# Swap by swap: a minibinder for a PqqD family protein

The surface this minibinder covers on its target, a bacterial PqqD family protein, runs across a set of strands, around an exposed strand edge and onto neighboring helices. It offers backbone groups to pair with, nonpolar patches and scattered charges.

Target sequence: MTPTLNHRPVRATTVTTSMVGEEAVLLQPDHGQIKVLNDVGARVWQLADGTRTVRSIVAEICLEYEVEQERAEADTLAFIADLEAKSLLMLEPSAHPGEAASGDP

Starting binder, 83 residues: MKEYKDNEEAGGPKYMAEFTIKEYIERLMRRLEKTTSDDEAGKKDLRKALNRLEKEYKETGKLTEEEQQMLFDFAKKLHELEQ

Predicted structure:
Amino acid sequence: MTPTLNHRPVRATTVTTSMVGEEAVLLQPDHGQIKVLNDVGARVWQLADGTRTVRSIVAEICLEYEVEQERAEADTLAFIADLEAKSLLMLEPSAHPGEAASGDP
Amino acid sequence: MKEYKDNEEAGGPKYMAEFTIKEYIERLMRRLEKTTSDDEAGKKDLRKALNRLEKEYKETGKLTEEEQQMLFDFAKKLHELEQ
């Protein structure tokens, strides 16, 4: 599925997350690979709790990191697409106007 | 504001790297080599990482003989650092 700025990403409950330094380590025991997220990736991962649109996550990244919005959008969308393709997170739509407005700070 | 580290490298980091179990243990060993005995947070992080690998992979029979030996070596060195 192709993520949009209006989707609400939510981490899969089957993924174990551990912090080592500023990096997040994602473990899926039945899969052959261990994924390590750098500090920005770990932050996006933390924010992907189903309560925020991708747009809102990008806004938080732009407040915390030295990056332009357009670049952060492209990078975050690409990252979320990769996580969804690997079944590490799911995308919930926010197509309902009332729900999107209430969930988007 | 923090530095945004995807701005120069060919291919740039996509926030995520993938490792085999062996490669991840090697990565932990390199991090252990940089950890001093007075770095309590670093030692705690490494202990949590070891415990997680033991629980999710070793105890479930998902490590090769080589990976088991590597994890044992890591555990021994971490124990020595914690003394």
């Amino acid at each position: 599925m192709t993520p949009t700025l209006n989707h609400r990403p939510v981490r899969a409950t089957t993924v174990t997350t551990s912090m080592v330094g500023e990096e997040a380590v994602l473990l899926q025991p039945d899969h052959g690979q261990i994924k390590v997220l750098n500090d920005v990736g770990a932050r996006v991962w933390q924010l992907a709790d189903g309560t925020r649109t991708v747009r809102s996550i990008v806004a938080e990244i732009c407040l915390e990191y030295e990056v332009e919005q357009e670049r952060a959008e492209a990078d975050t969308l690409a990252f979320i697409a990769d996580l969804e393709a690997k079944s590490l997170l799911m995308l919930e739509p926010s197509a309902h106007p009332g729900e999107a407005a209430s969930g988007d700070p | 504001m923090k530095e945004y580290k995807d701005n120069e490298e060919a291919g740039g980091p996509k926030y995520m790297a993938e490792f085999t179990i062996k490669e991840y243990i090697e990565r932990l060993m390199r991090r252990l080599e940089k950890t001093t005995s007075d770095d309590e947070a670093g030692k705690k992080d490494l202990r949590k990482a070891l415990n997680r690998l033991e629980k999710e992979y070793k105890e479930t029979g998902k490590l090769t003989e080589e990976e088991q030996q590597m994890l044992f070596d890591f555990a021994k060195k971490l124990h020595e650092l914690e003394q």

All structures and binding outcomes here are computed predictions, not laboratory measurements. Each step applies a few swaps to the running best, initially the starting binder.

## p.Lys2Phe/p.Tyr4Phe/p.Tyr57Phe

Do these phenylalanines improve recognition of the target? No, predicted recognition worsens, and they are dropped.

Binder position 2 loses its backbone hydrogen bonds to target Glu64 and Glu66. Lacking tyrosine's hydroxyl, binder Phe4 cannot hydrogen-bond to target Asp75 and touches only Val40, while binder Phe57 loses target Pro29. A loosened N-terminal loop is a plausible cause.

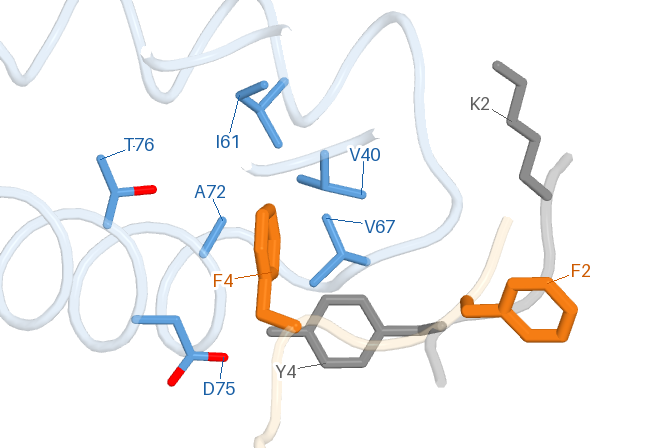
The swaps p.Lys2Phe/p.Tyr4Phe, with old side chains gray, new ones orange and target residues, including Val40 and Asp75, blue. These views use one predicted model apiece and draw its polar contacts as dashes; the discussion ignores those that don't recur across predictions.

## p.Lys2Arg/p.Asn7Trp/p.Tyr15Leu

How does this variant fare against the running best? It is predicted to fare worse, so the start stays.

The binder's bulky Trp7 settles among target Val40, Ile61, Tyr65 and their neighbors. However, binder Arg2 loses the backbone bonds Lys2 makes, and binder Leu15 leaves target Asn38 and Phe79 for Lys35, Leu37 and Lys86. The new packing apparently cannot repay the lost anchors.

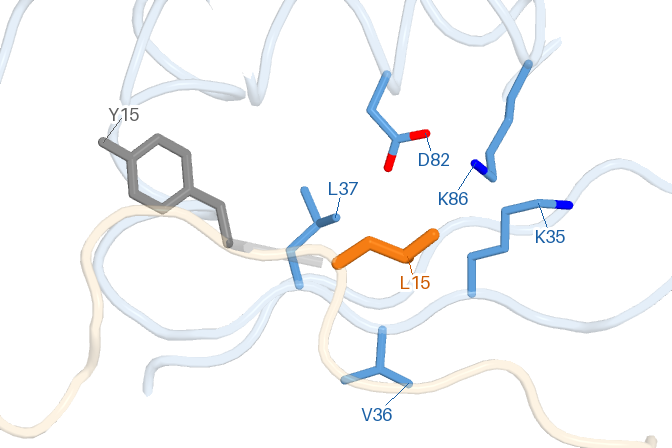
The swap p.Tyr15Leu, with target Lys35, Leu37 and Lys86.

## p.Met1Ile/p.Phe19Met/p.Arg27Glu

Do these swaps make the binder less effective? Yes, far less in the prediction, and they are discarded.

Binder Ile1 and Met19 keep their predecessors' contacts. In the binder's first helix, Glu27 loses arginine's salt bridge to target Glu23, and binder Tyr24 slips off target Val36. Reversing a charge near an acidic partner may hurt, though that swap is not tested alone.

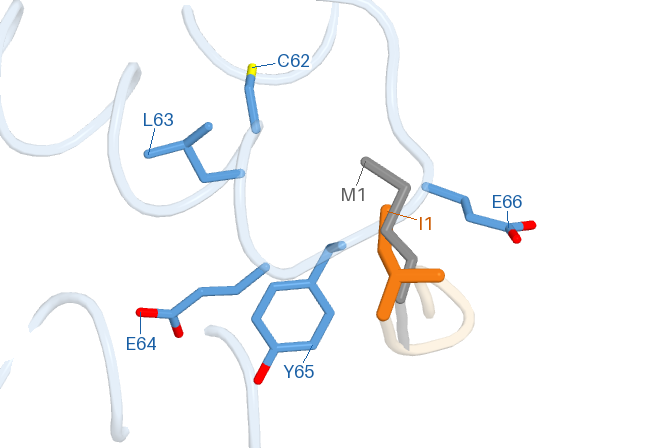
The swap p.Met1Ile, with target Tyr65 and Glu66.

## p.Met1His/p.Lys14Ile

Is this pair expected to improve, impair or maintain binding? It likely maintains it, and the start remains the running best.

Binder His1 adds a hydrogen bond to the backbone of target Leu63. Unlike the lysine it replaces, binder Ile14 rests on target Val40, Asp75 and Phe79, but its loop neighbor Tyr15 withdraws from much of that patch. Gain and loss may cancel.

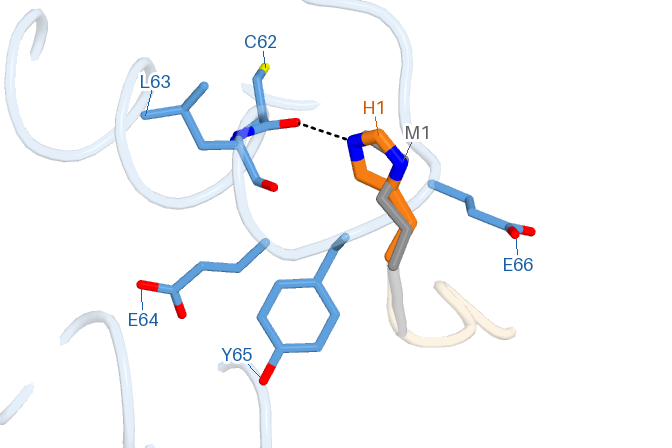
The swap p.Met1His, with target Leu63 through Glu66.

## p.Lys14Ile/p.Ala17Arg

Does this pair sacrifice binding strength? No, predicted strength improves, giving a new running best.

Binder Ile14 again takes over from Tyr15 on target Val40 and Phe79, natural partners for a greasy side chain. On the binder's strand, Arg17 keeps alanine's backbone bond to target Val36. Since Ile14 also appears in the preceding tie, the credit belongs to the combination.

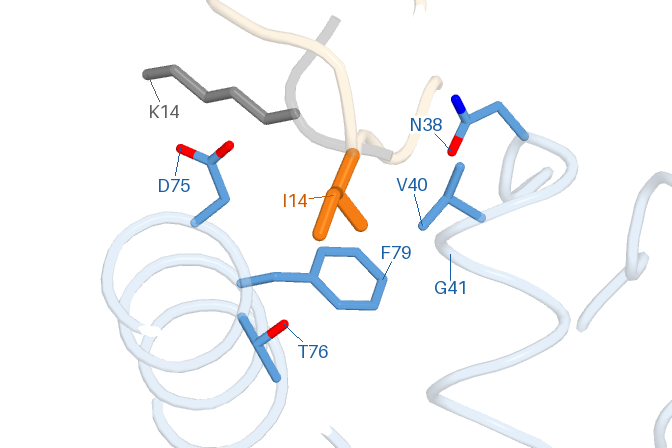
The swap p.Lys14Ile, with target Val40, Asp75 and Phe79.

## p.Ile14Pro/p.Phe19Tyr/p.Thr20Ser

Does this trio improve recognition? No, modelled recognition is essentially unaffected, and the running best stays.

Binder Pro14, also nonpolar, covers the same patch as isoleucine. Binder Tyr19 preserves the backbone bond to target Ile34 and the packing against Val36, while binder Ser20, like threonine, only grazes the target. Similar contacts fit the similar result.

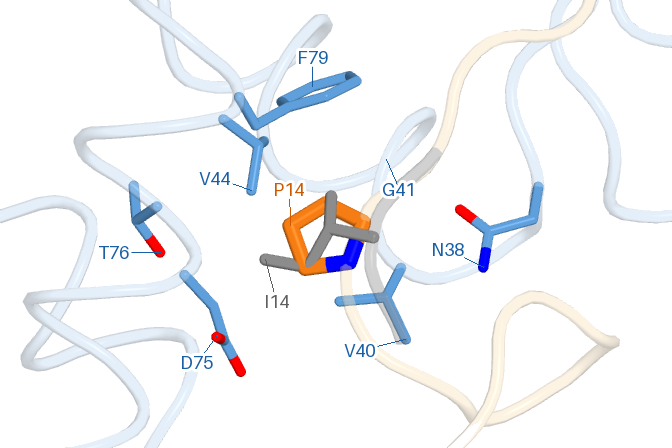
The swap p.Ile14Pro, with target Val40, Asp75 and Phe79.

## p.Pro13Ala/p.Glu26Lys/p.Ala49Thr

How does this variant compare with the running best? It is predicted to fare better, and all three swaps carry forward.

Binder Ala13 keeps proline's backbone bond to target Asn38 but leaves Asp75. The binder's helical Lys26 and Thr49 make no lasting contact. Elsewhere, binder Arg17 gains a salt bridge to target Glu23, and binder Ile21 meets target Gly32. The benefit may be indirect, as the swapped residues' contacts do not explain it.

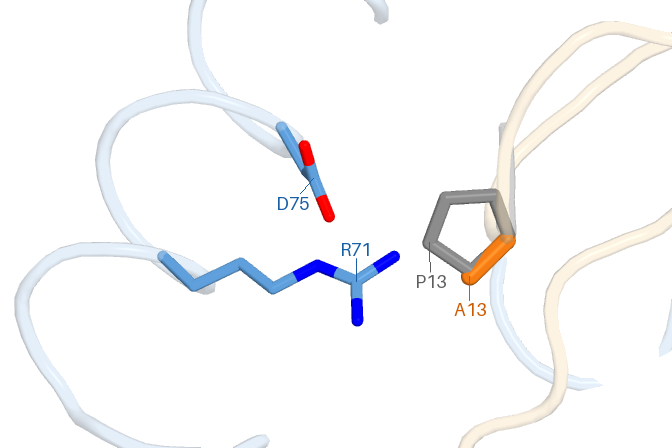
The swap p.Pro13Ala, with target Arg71 and Asp75.

## p.Met70Tyr/p.His79Arg

Do these swaps in the third helix leave the binder less effective? Yes, predicted binding is far worse, and neither is kept.

Binder His79 lies against target Val20 and Gly21, whereas Arg79 finds no stable partner. Binder position 70 stays out of contact, and Arg17 loses its salt bridge. A long, charged side chain may suit this small, uncharged patch poorly.

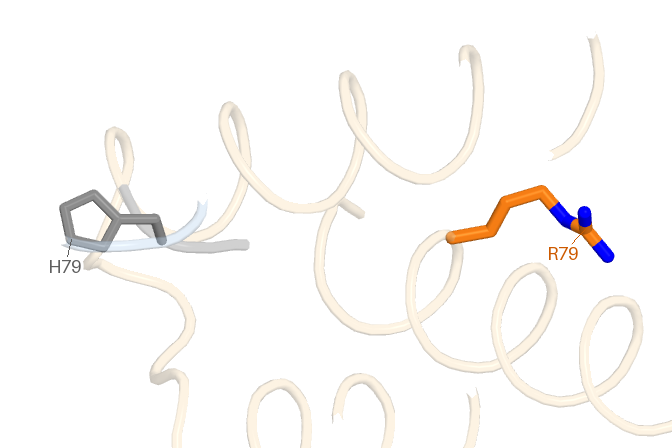
The swap p.His79Arg, with no target residue near enough to draw.

## p.Glu3Phe/p.Asp6Glu/p.Glu18Val

Should this set improve, impair or maintain binding? It is predicted to impair it severely and is dropped.

Binder Phe3 leans on target Glu66, and binder Glu6 retains the salt bridge to target Arg71. Binder Val18 touches target Gln33 and Lys35 but cannot pair with Lys86 as glutamate does. The binder's Arg17 bridge also disappears. These losses may contribute, but no single cause is established.

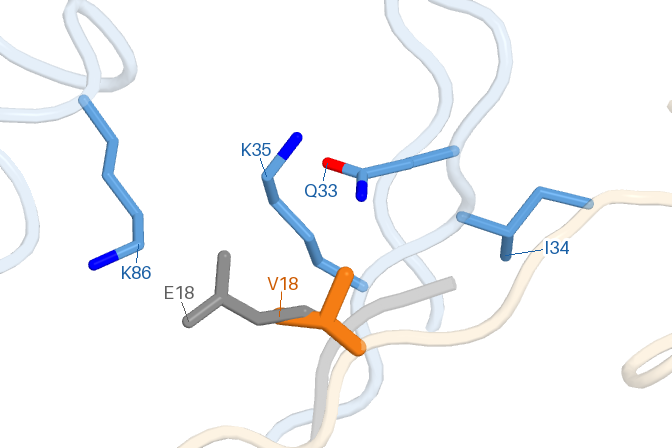
The swap p.Glu18Val, with target Gln33, Lys35 and Lys86.

## p.Ile14Gln/p.Lys76Tyr

Do these swaps cost binding strength? Yes, computed strength falls, and the running best holds.

Binder Gln14 abandons target Val40, Asp75 and Phe79, perhaps because a polar amide gains little from this largely greasy patch. In the binder's third helix, Tyr76 loses lysine's hydrogen bond to target Ser18. Either loss could matter.

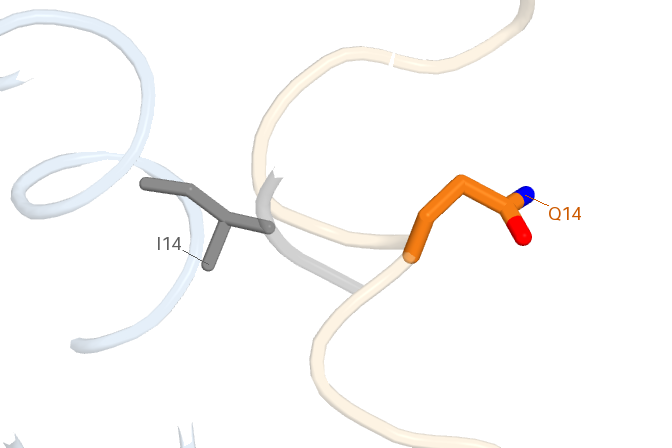
The swap p.Ile14Gln, with no target residue within drawing range.

## p.Arg17Leu/p.Glu18Pro/p.Ala75Glu

Does this combination confer better recognition? No, predicted recognition is about the same, and it is not adopted.

Binder Leu17 and Pro18 lose the salt bridges to target Glu23 and Lys86, though the backbone bond to Val36 survives. Binder Glu75 leaves target Val20, while binder Glu56 gains a hydrogen bond to target Thr16. The bridges seem dispensable here, so their loss alone is unlikely to explain step 9.

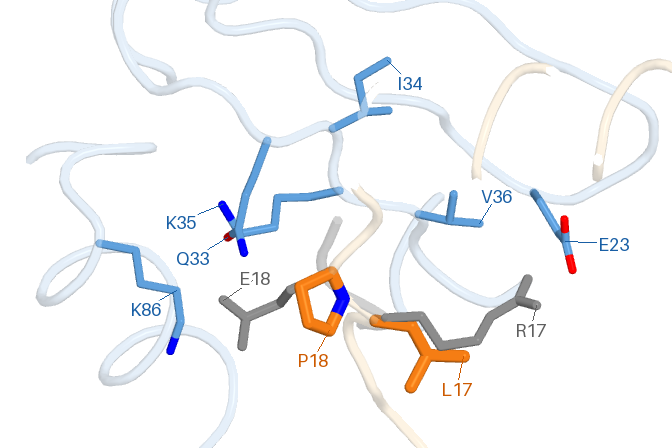
The swaps p.Arg17Leu/p.Glu18Pro, with target Glu23, Val36 and Lys86.

## p.Met1His/p.Lys2His/p.Ile14Met

How does this variant fare? About equally, by prediction, so the running best is unchanged.

Binder His1 again bonds to the backbone of target Leu63. Binder His2 keeps the backbone bonds to target Glu64 and Glu66, which therefore do not require lysine. Flexible, nonpolar Met14 on the binder covers isoleucine's patch and also reaches target Val44 and Thr76, without evident benefit.

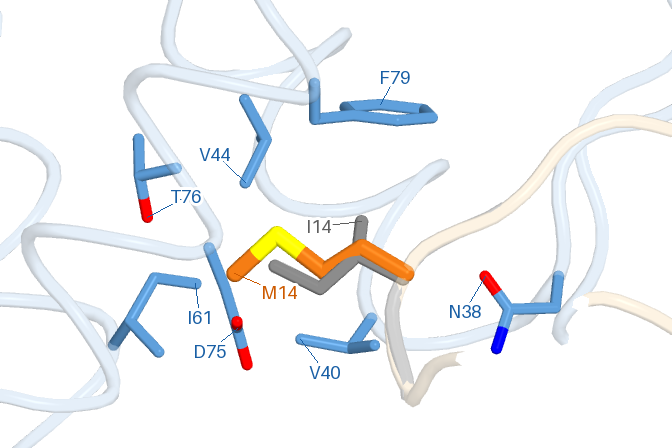
The swap p.Ile14Met, with target Val40, Val44, Thr76 and Phe79.

## p.Asp6Glu/p.Ala13Asn

Is the binder less effective with these loop swaps? No, it is modelled as equally effective, and the running best stays.

Binder Glu6 loses the salt bridge to target Arg71 at little apparent cost. Binder Asn13 holds target Asn38 through its backbone, just as alanine and proline do.

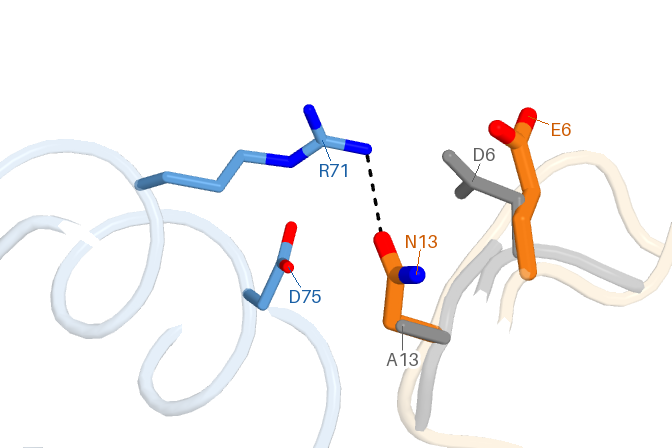
The swaps p.Asp6Glu/p.Ala13Asn, with target Arg71 and Asp75.

## p.Ile14Val/p.His79Asp

Would this pair improve, impair or maintain binding? It is expected to impair it and is set aside.

The smaller binder Val14 still touches target Val40 and Phe79 but not Asp75. Binder Asp79 loses target Val20 and Gly21, as Arg79 does. Neither charge seems able to replace histidine, although both arrive alongside another swap.

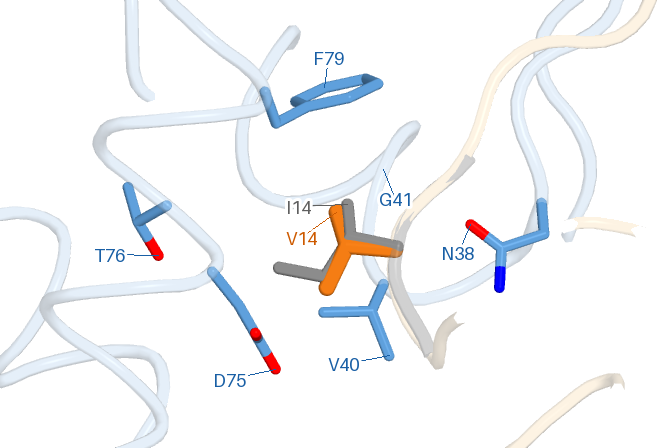
The swap p.Ile14Val, with target Val40, Asp75 and Phe79.

## p.Leu71Tyr/p.Phe72Tyr/p.Ala75Gly

Do these third-helix swaps sacrifice strength? Yes, predicted strength drops sharply, and none is kept.

Binder Phe72 spans target Thr16, Thr17, Ser18, Val25 and Leu27, but its replacement holds none of them. Binder Gly75 loses target Val20, and binder Tyr71 loses a faint touch on target Ile34. The added hydroxyl at position 72 may be hard to bury, and glycine may destabilize the helix.

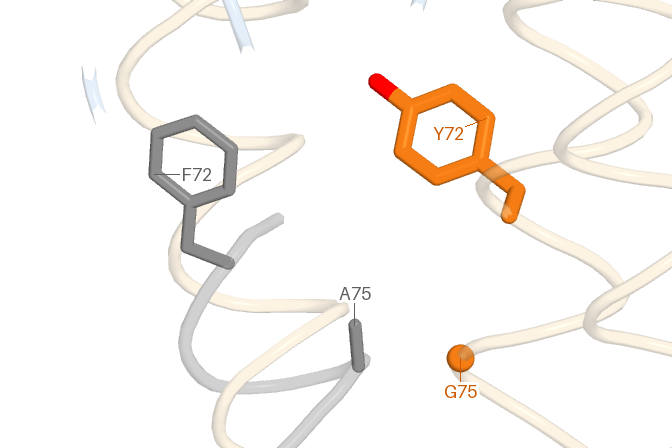
The swaps p.Phe72Tyr/p.Ala75Gly, with no target residue close enough to show.

## p.Tyr4Met/p.Asp6Glu/p.Ala75Arg

Does recognition improve with this set? No, it worsens in the prediction, and the running best stands.

Binder Met4 keeps target Tyr65 and Val67 but loses Val40, Arg71 and the Asp75 hydrogen bond. Phenylalanine also loses that bond, suggesting that tyrosine's hydroxyl matters. Binder Glu6 still pairs with target Arg71, while binder Arg75 gives up alanine's contact with target Val20.

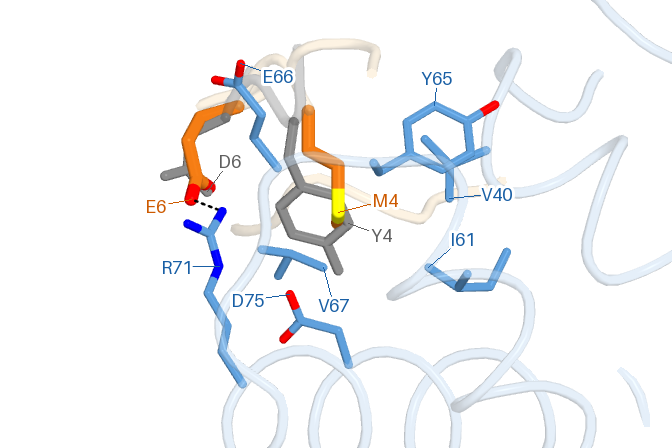
The swaps p.Tyr4Met/p.Asp6Glu, with target Tyr65, Val67, Arg71 and Asp75.

## p.Glu18Met/p.Phe19Ser/p.Phe72Leu

How does this variant measure up? It is predicted to fare far worse and is discarded.

The binder shifts on the target. Its Met18 trades a salt bridge for broader packing, including target Leu37 and Leu83. Its Ser19 bonds to the backbone of target Val36 instead of Ile34, and its Leu72 loses all of phenylalanine's contacts. Removing both aromatic rings may let the strand slide out of register.

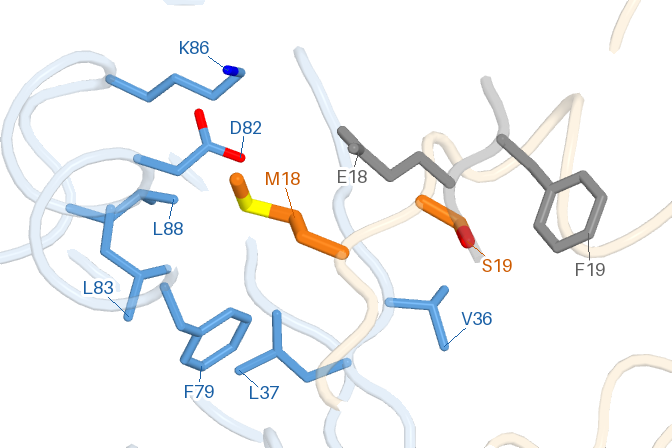
The swaps p.Glu18Met/p.Phe19Ser, with target Val36, Leu37, Leu83 and Lys86.

## p.Met1Lys/p.Phe19Tyr/p.Thr49Val

Do these swaps reduce the binder's effectiveness? No, it is predicted to be about equally effective, and they are not carried forward.

Binder Lys1 adds a hydrogen bond to the backbone of target Cys62. The binder's Tyr19 again reproduces phenylalanine's contacts, and its Val49, like threonine, stays off the target. These positions appear to tolerate such changes.

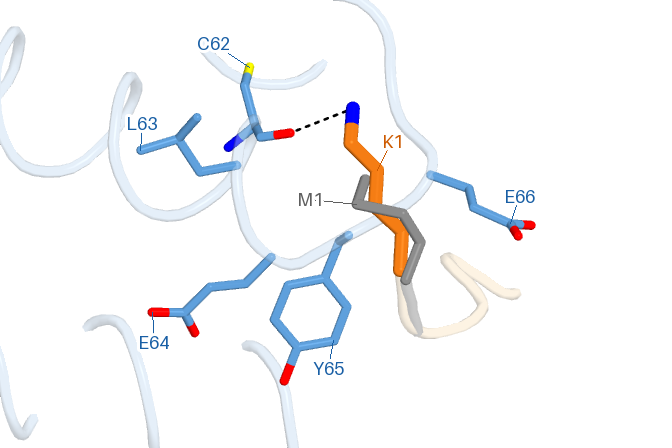
The swap p.Met1Lys, with target Cys62 through Glu66.

## The final design: p.Pro13Ala/p.Lys14Ile/p.Ala17Arg/p.Glu26Lys/p.Ala49Thr

The overall best combines steps 5 and 7. It is predicted to bind far better than the start, with a confidently modelled interface.

Final sequence: MKEYKDNEEAGGAIYMREFTIKEYIKRLMRRLEKTTSDDEAGKKDLRKTLNRLEKEYKETGKLTEEEQQMLFDFAKKLHELEQ

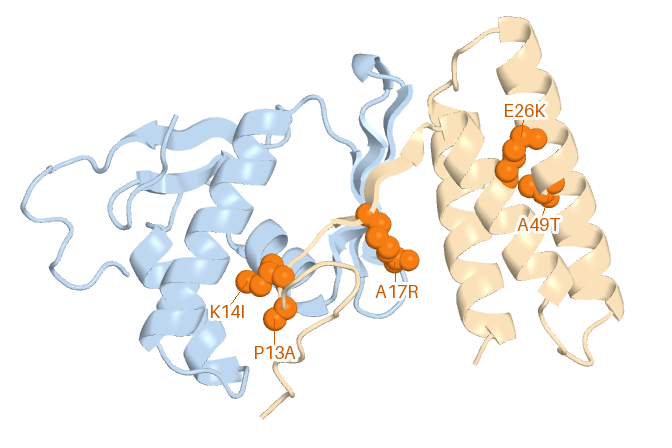
The whole final complex, with the target pale blue, the binder pale orange and side chains that differ from the start as orange spheres.

## What this target wants

Because swaps always come in groups, these preferences are inferences. At the center, the predictions favor backbone pairing of binder positions 15, 17, 19 and 21 with target Asn38, Val36, Ile34 and Gly32, with an aromatic ring at binder position 19.

On the target's helical side, they favor a nonpolar binder residue 14, such as isoleucine, methionine or proline, against target Val40 and Phe79. They also favor binder Tyr4 bonded to target Asp75, and a binder residue 2 that preserves its backbone bonds. Across the target's strands, they favor the binder's Phe72, Lys76 and His79.

Binder position 1 and individual salt bridges look negotiable. The predictions argue against a polar residue at binder position 14, arginine or aspartate at 79, replacing Tyr4 or Phe72, and buying extra packing at the price of backbone hydrogen bonds.